# Reading the interface between a minibinder and ribosomal protein bS6

The target is the bacterial small ribosomal subunit protein bS6.

Target sequence: MKTKTTKATKTVKISKEIKTAETKPVVGVAHQYELVVVYPSSENELGAEKLISEKCKKRSLKVVSVDKWGTKTMAYEIKKQSRGYYLKLVIEGAAEAVQLLEKDLQMDDTMLRFLLIRI

Starting binder sequence: NPYEEVQILILNLFMDYEEIKKEGKKVFKKIEKELEKILKEYRKIYLRYIKEGKEPPSPEEMKKYIEKWLNQ

Modelled complex:
Amino acid sequence: MKTKTTKATKTVKISKEIKTAETKPVVGVAHQYELVVVYPSSENELGAEKLISEKCKKRSLKVVSVDKWGTKTMAYEIKKQSRGYYLKLVIEGAAEAVQLLEKDLQMDDTMLRFLLIRI
Amino acid sequence: NPYEEVQILILNLFMDYEEIKKEGKKVFKKIEKELEKILKEYRKIYLRYIKEGKEPPSPEEMKKYIEKWLNQ
Repeated sequence: MKTKTTKATKTVKISKEIKTAETKPVVGVAHQYELVVVYPSSENELGAEKLISEKCKKRSLKVVSVDKWGTKTMAYEIKKQSRGYYLKLVIEGAAEAVQLLEKDLQMDDTMLRFLLIRI
Repeated sequence: NPYEEVQILILNLFMDYEEIKKEGKKVFKKIEKELEKILKEYRKIYLRYIKEGKEPPSPEEMKKYIEKWLNQ
């Protein structure tokens, strides 16, 4: 009985101190990444953007911006295609989530190429 | 925009090494990592130059720099 009362009192004071510390630093520091993806030109622009956005959301990554570079002729044929649809994204999230996204992109048979860097 | 042209240049090098040169996976992964480092450094220089109102290194200059780096 007495030990439970002592624990409850200590927990309340600790919570107040944690709450004060949390108001100073930004909790859940997210890193930003630049991602350029190349999809087959047979994908429509909305379909390609939706596909990559859903992959990011699955990994709890925020899509900060999307820049549609459009269909471009590639320097070489990839999977018998000479043109690809290019998208540039800025995404934000934990490095662990981005590593999972990177594996998802490597396993995606529909994606031709990607370039991902932390910024 | 010069920065985006350098991103495309590096993507083309990924394609060249993977599809044309048929390098081993360890060699390709190392080259990919080095190119990613070069892009990160270029991004910092690009942003600084733009902020200072200077002309950043051109994509052609970056191509020559990358080729020199790869030939070390």

The structures and the effect of every mutation are inferred from computational predictions, not measured.

## Charge pairs and the target's strand surface

The first mutant of the binder, E4D+R43V, falls far behind the starting design in the prediction and has no reliably placed complex. In the starting design, R43 on helix 2 forms a salt bridge with target E34 and rests against I119, while E4 on helix 1 lies on target W69, near the like-charged D67. Valine cannot make the bridge, and aspartate keeps the negative charge with less reach, so either could be responsible. The starting design remains the parent, the best design so far and the base for the next mutant.

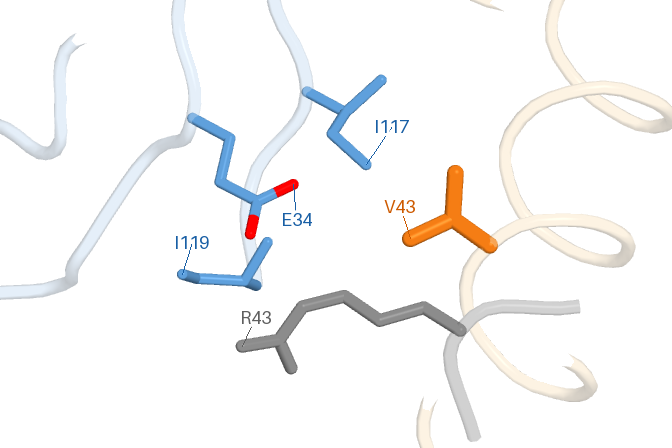
R43V laid onto the parent's pose, with the old side chain gray, the new one orange, and target E34, I117 and I119 blue. In every panel, a dashed line is a polar contact in that particular model; the text follows the consensus of the predictions, so the two can differ.

K29D+L39K is predicted to diminish binding sharply. Binder K29 only grazes target Q106, whereas L39 sits against target L115 and I117. The mutant has no dependable pose, but placing a charge on that hydrophobic pair is the likelier problem.

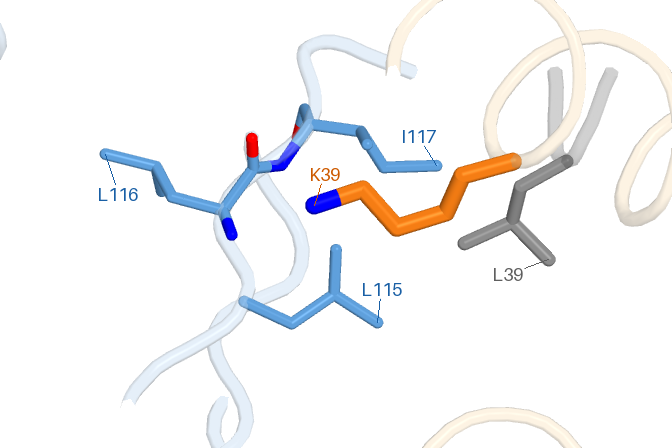
L39K laid onto the parent's pose, beside target L115, L116 and I117.

E18K+K40D underperforms badly in silico, and its placement is uncertain. Both mutations reverse a charge. Binder E18 pairs with target R113, which lysine would tend to repel, and binder K40 leans on target I117, where a short aspartate offers little nonpolar surface.

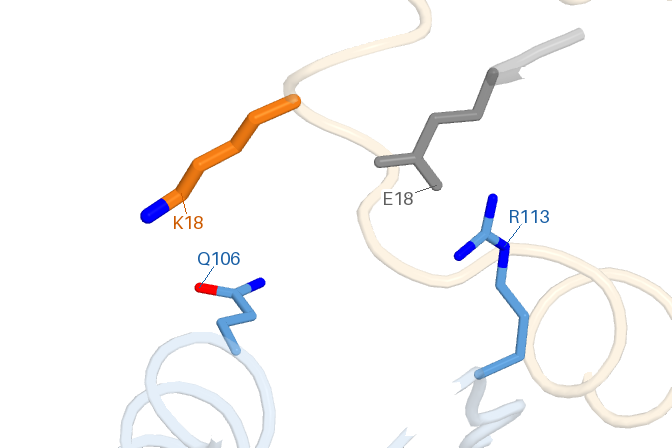
E18K laid onto the parent's pose, near target Q106 and R113.

I8W+E36L comes out behind in the prediction, again without a trustworthy pose. Binder I8 fits against target W69 and K72, and binder E36 touches target I117. Tryptophan may be too bulky for the first site, though its effect cannot be separated from that of the leucine.

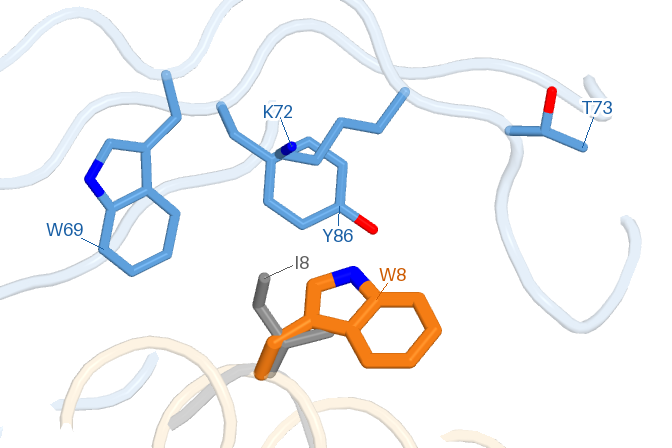
I8W laid onto the parent's pose, among target W69, K72, T73 and Y86.

Y3H+E4R is expected to reduce affinity greatly. Binder Y3 lies against target E34 and hydrogen-bonds to it, a reach that histidine may lack. Arginine at binder position 4 should relieve the repulsion from target D67, but any such benefit fails to carry the pair, and there is no reliable pose to inspect.

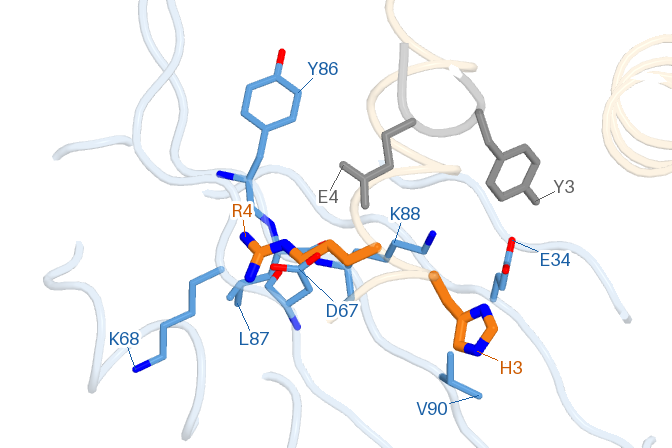
Y3H+E4R laid onto the parent's pose, with target residues including E34, D67 and K88.

## Helix 2 along target I117

E36K outperforms the parent in silico. The binder's glutamate only rested on target I117. Lysine keeps that contact and adds packing on target L115, a salt bridge to E102 and a hydrogen bond to the backbone of L116. Its long carbon chain and charged tip plausibly suit a hydrophobic strand with an acidic neighbour. This single mutation earns the credit, and the mutant becomes the parent.

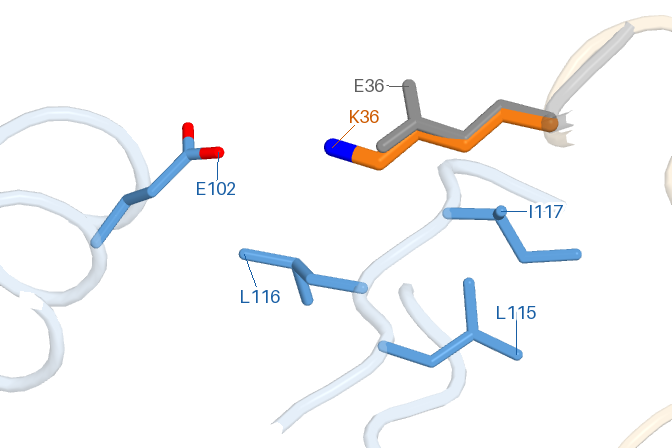
E36K, with the old binder laid onto the new pose, beside target E102, L115, L116 and I117.

K40R comes out about level in the prediction. Arginine lies on target I117 just as lysine does, while binder R43 loses its packing against target E34. Either long, basic side chain seems adequate at position 40, and the parent keeps its lysine.

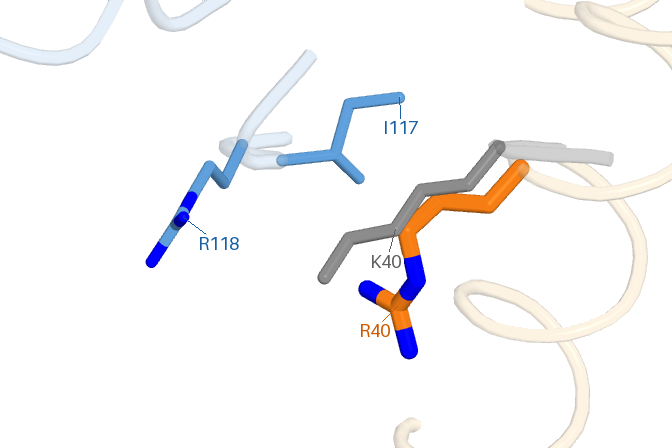
K40R beside target I117 and R118.

## Helix 1 across the target's strands

E4I+E61W is expected to hurt severely and yields no credible pose. Isoleucine removes the binder's negative charge near target D67 and might seem a natural partner for target W69. Binder E61, on helix 3, has no consistent contact with the target. The contacts do not explain this result.

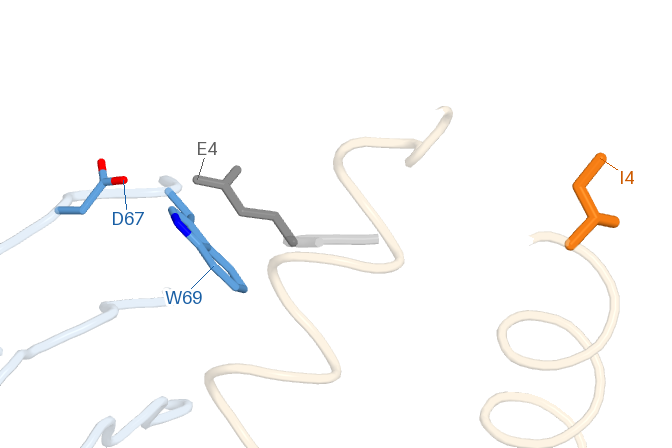
E4I laid onto the parent's pose, next to target D67 and W69.

With I8H+L11R, predicted binding drops steeply. Binder L11 nestles among target V36, V38, Y86, F114 and L115, a largely hydrophobic patch where arginine's charge would probably be costly to bury. Histidine also makes binder position 8 more polar against target W69 and K72. The mutant cannot be placed with confidence, and both changes may contribute.

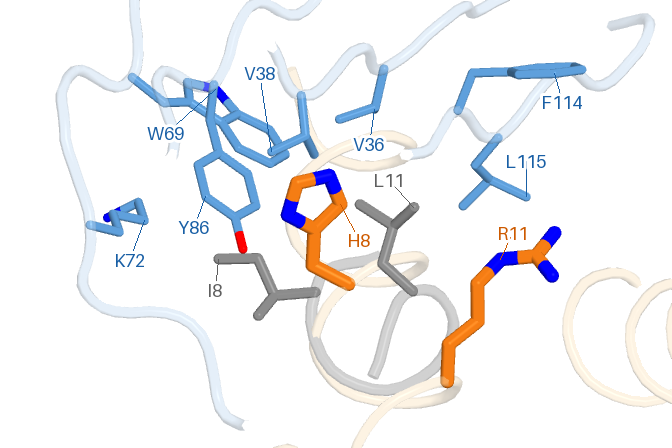
I8H+L11R laid onto the parent's pose, with target V36, V38, W69, K72, Y86, F114 and L115.

## Target R113, the Y76 loop and the periphery

D16E+E18V is predicted to boost binding and becomes the parent. Binder E16 keeps the hydrogen bond and packing that aspartate made with target Y76. Binder V18 trades a salt bridge to target R113 for simple packing, and binder E19 gains a contact with target I78. A better fit against this loop could account for the gain, but neither mutation is tested alone.

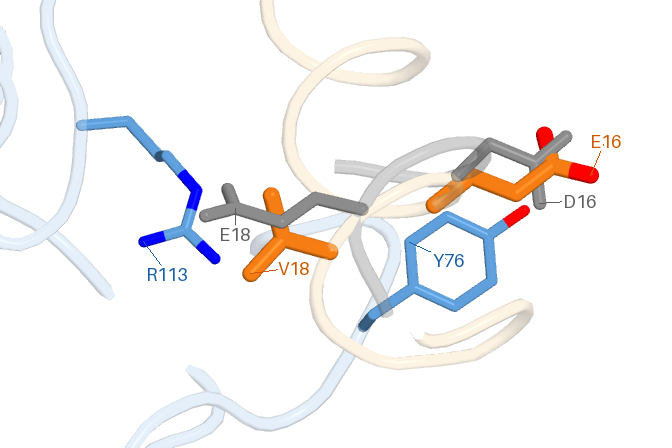
D16E+E18V with target Y76 and R113.

V18E+F28M comes out ahead in the prediction and is carried forward. Glutamate restores the salt bridge to target R113, and binder M28 brushes that arginine, whereas F28 had no steady target contact. Elsewhere, binder Q7 gains packing on target V36, binder F14 reaches target R113, and binder N12 exchanges a contact with target A75 for a hydrogen bond to Y86. Binder E19 loses its bridge to target R113, while binder E32 no longer sits close to the like-charged target E102.

These scattered changes suggest that the interface settles a little differently. Since position 18 has gone to valine and back within two favorable pairs, neither result ranks those side chains on their own.

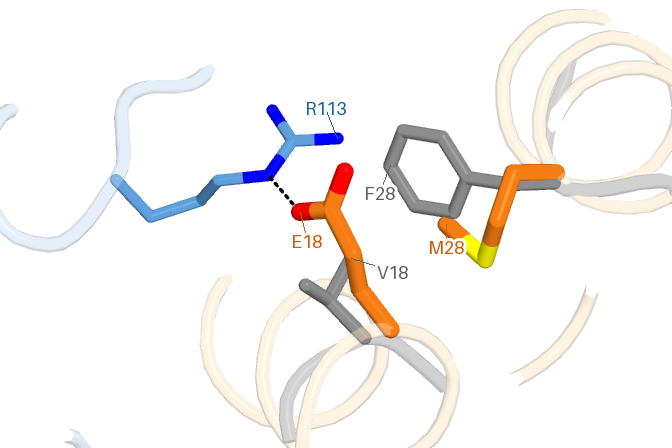
V18E+F28M, with the old binder laid onto the new pose, near target R113.

E41K leaves predicted binding essentially unchanged and is not kept. The binder's glutamate has no lasting target contact, and lysine reaches target I18 and A21. Those residues lie outside the main site, and touching them apparently adds little.

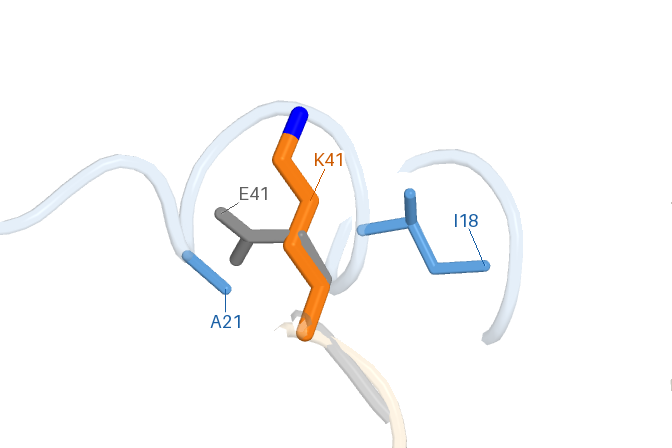
E41K with target I18 and A21.

## Helix 1 at target E34 and W69

E4F+N12L underperforms heavily in silico, leaving the pose unresolved. Leucine cannot make the hydrogen bond from binder N12 to target Y86. Phenylalanine removes the charge near target D67 but brings a rigid ring up to target W69. The lost bond, the added bulk or both could be at fault.

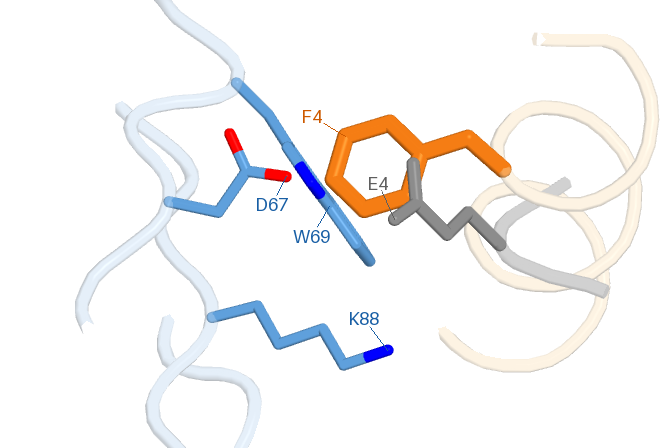
E4F laid onto the parent's pose, near target D67, W69 and K88.

Y3A+Y65R is expected to reduce affinity by a wide margin, and no firm pose emerges. Alanine strips away the ring and hydroxyl with which binder Y3 engages target E34. Binder Y65, on helix 3, has no steady target contact, so Y3A is the more direct suspect, although Y65R could disturb the binder's own fold.

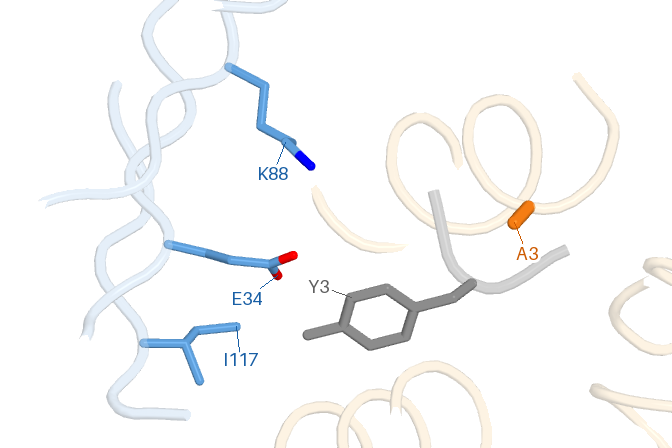
Y3A with target E34, K88 and I117.

I8F+I45M trails the parent in the prediction. Binder F8 keeps isoleucine's contacts with target W69 and K72 and adds Y86, while binder position 45 makes no consistent target contact before or after. The extra contact does not bring a better result. Together with the earlier tryptophan mutant, this hints that aromatic rings fit position 8 less well, though each came with a second mutation.

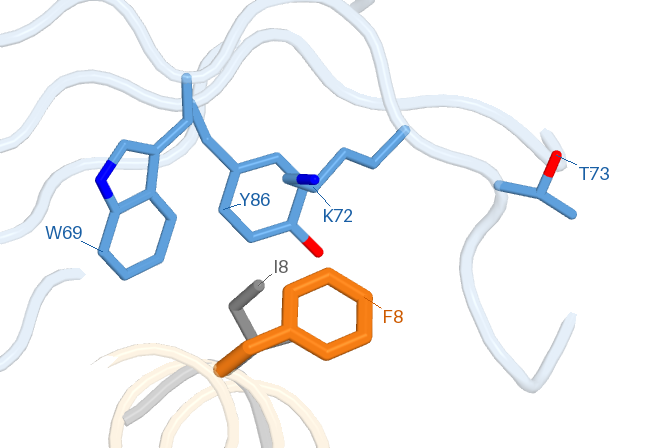
I8F, with the old binder laid onto the new pose, among target W69, K72, T73 and Y86.

For Y3S+I45Y, the prediction is a large loss of binding, with no dependable complex. Serine has a hydroxyl, but it is probably too short to reach target E34 as binder Y3 does, and it has no ring to pack. Binder I45 lacks a steady target contact, so any effect there may be indirect.

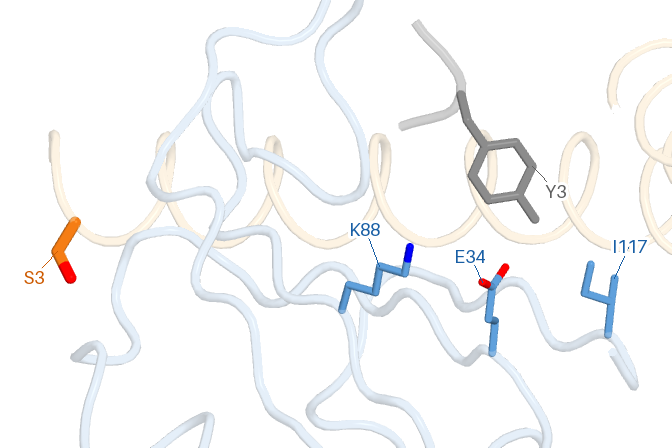
Y3S laid onto the parent's pose, with target E34, K88 and I117.

Y3R, on its own, lands far behind in the prediction. Arginine could in principle pair with target E34, replacing tyrosine's hydrogen bond and packing, yet no reliable pose results. Here the loss belongs to binder position 3 alone. A likely reading, consistent with the histidine, alanine and serine mutants, is that the site favors a hydroxyl held out on a rigid ring.

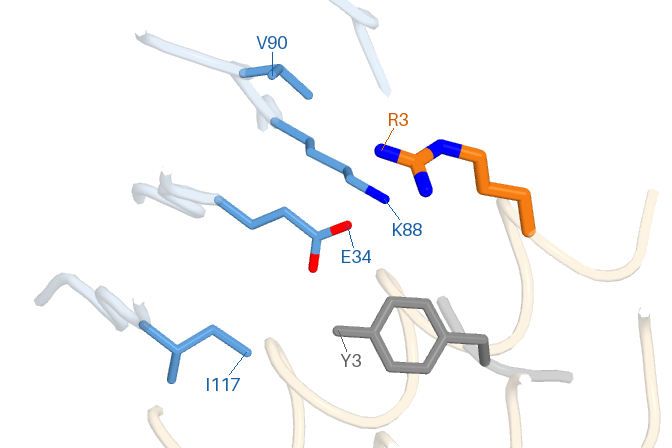
Y3R laid onto the parent's pose, with target E34, K88, V90 and I117.

## The hydrophobic patch around target L115

F14W+P57I is predicted to diminish binding strongly, and its placement is unclear. Binder F14 lies against target R113 and L115, where the larger tryptophan may not fit. Binder P57 has no regular target contact, but replacing a loop proline could change how the helices sit.

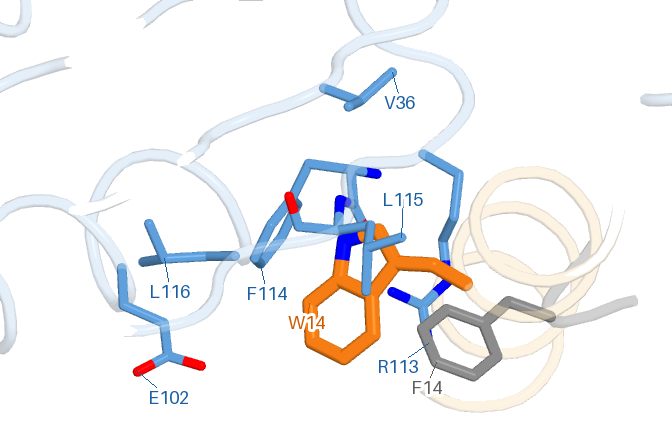
F14W laid onto the parent's pose, with target residues including V36, R113, F114 and L115.

L11F+Y65L is expected to hurt a great deal and gives no convincing pose. Binder L11 is enclosed by target V36, V38, Y86, R113, F114 and L115. Phenylalanine is hydrophobic too, but larger and flatter, so shape may matter as much as polarity here. A contribution from Y65L, which replaces a residue with no steady target contact, cannot be excluded.

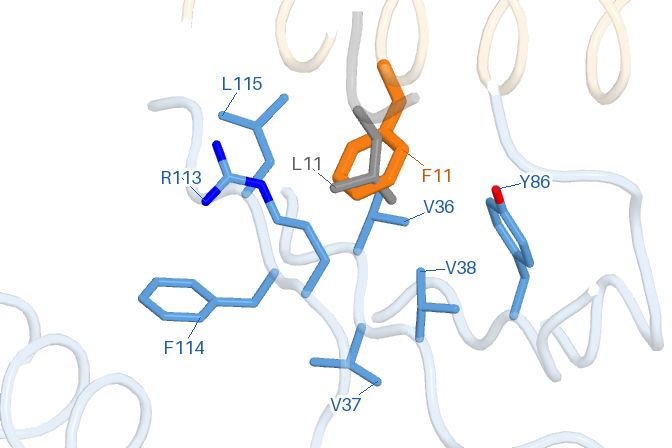
L11F among target V36, V37, V38, Y86, R113, F114 and L115.

## The interface as a whole

The best design is the parent established by V18E+F28M, which differs from the start by D16E+F28M+E36K. It far outperforms the starting design in silico, and its interface is predicted with confidence.

Final binder sequence: NPYEEVQILILNLFMEYEEIKKEGKKVMKKIEKELKKILKEYRKIYLRYIKEGKEPPSPEEMKKYIEKWLNQ

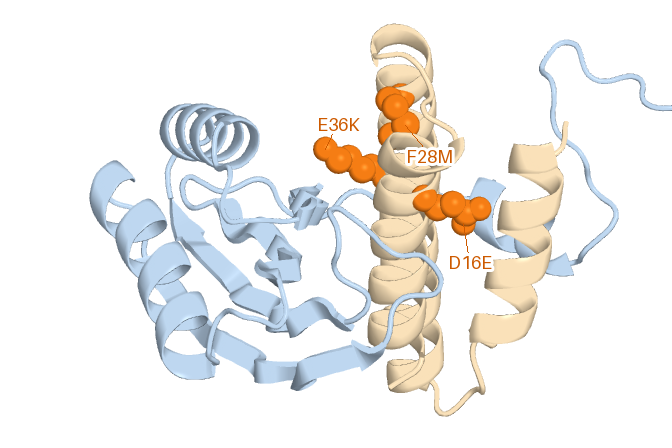
The final complex, with the target pale blue, the binder pale orange and the side chains of D16E+F28M+E36K as orange spheres.

The predictions favor a binder that covers the target's strands with closely fitted hydrophobic side chains: leucine at binder position 11, isoleucine at 8, and I10, F14 and L39 around target L115. Binder M15, E16, E19 and I20 extend that surface over the target loop containing Y76 and I78.

Around this centre, they favor polar side chains with suitable reach. Tyrosine at binder position 3, along with Q7 and R43, engages target E34. Binder N12 hydrogen-bonds to target Y86, and the acidic binder residues E18 and E32 pair with target R113. Lysine at binder position 36 spans the strand to reach target E102, while position 40 accepts lysine or arginine. The preferences for Y3 and K36 rest on single mutations and are firmer than those drawn from pairs or from contacts alone.

The changes to avoid, as far as the predictions show, are replacing binder Y3, putting charge at positions 11 or 39, and enlarging positions 8, 11 or 14. Binder E4 also deserves caution: it sits near a like charge on the target, yet every paired mutant that replaces it comes out far behind.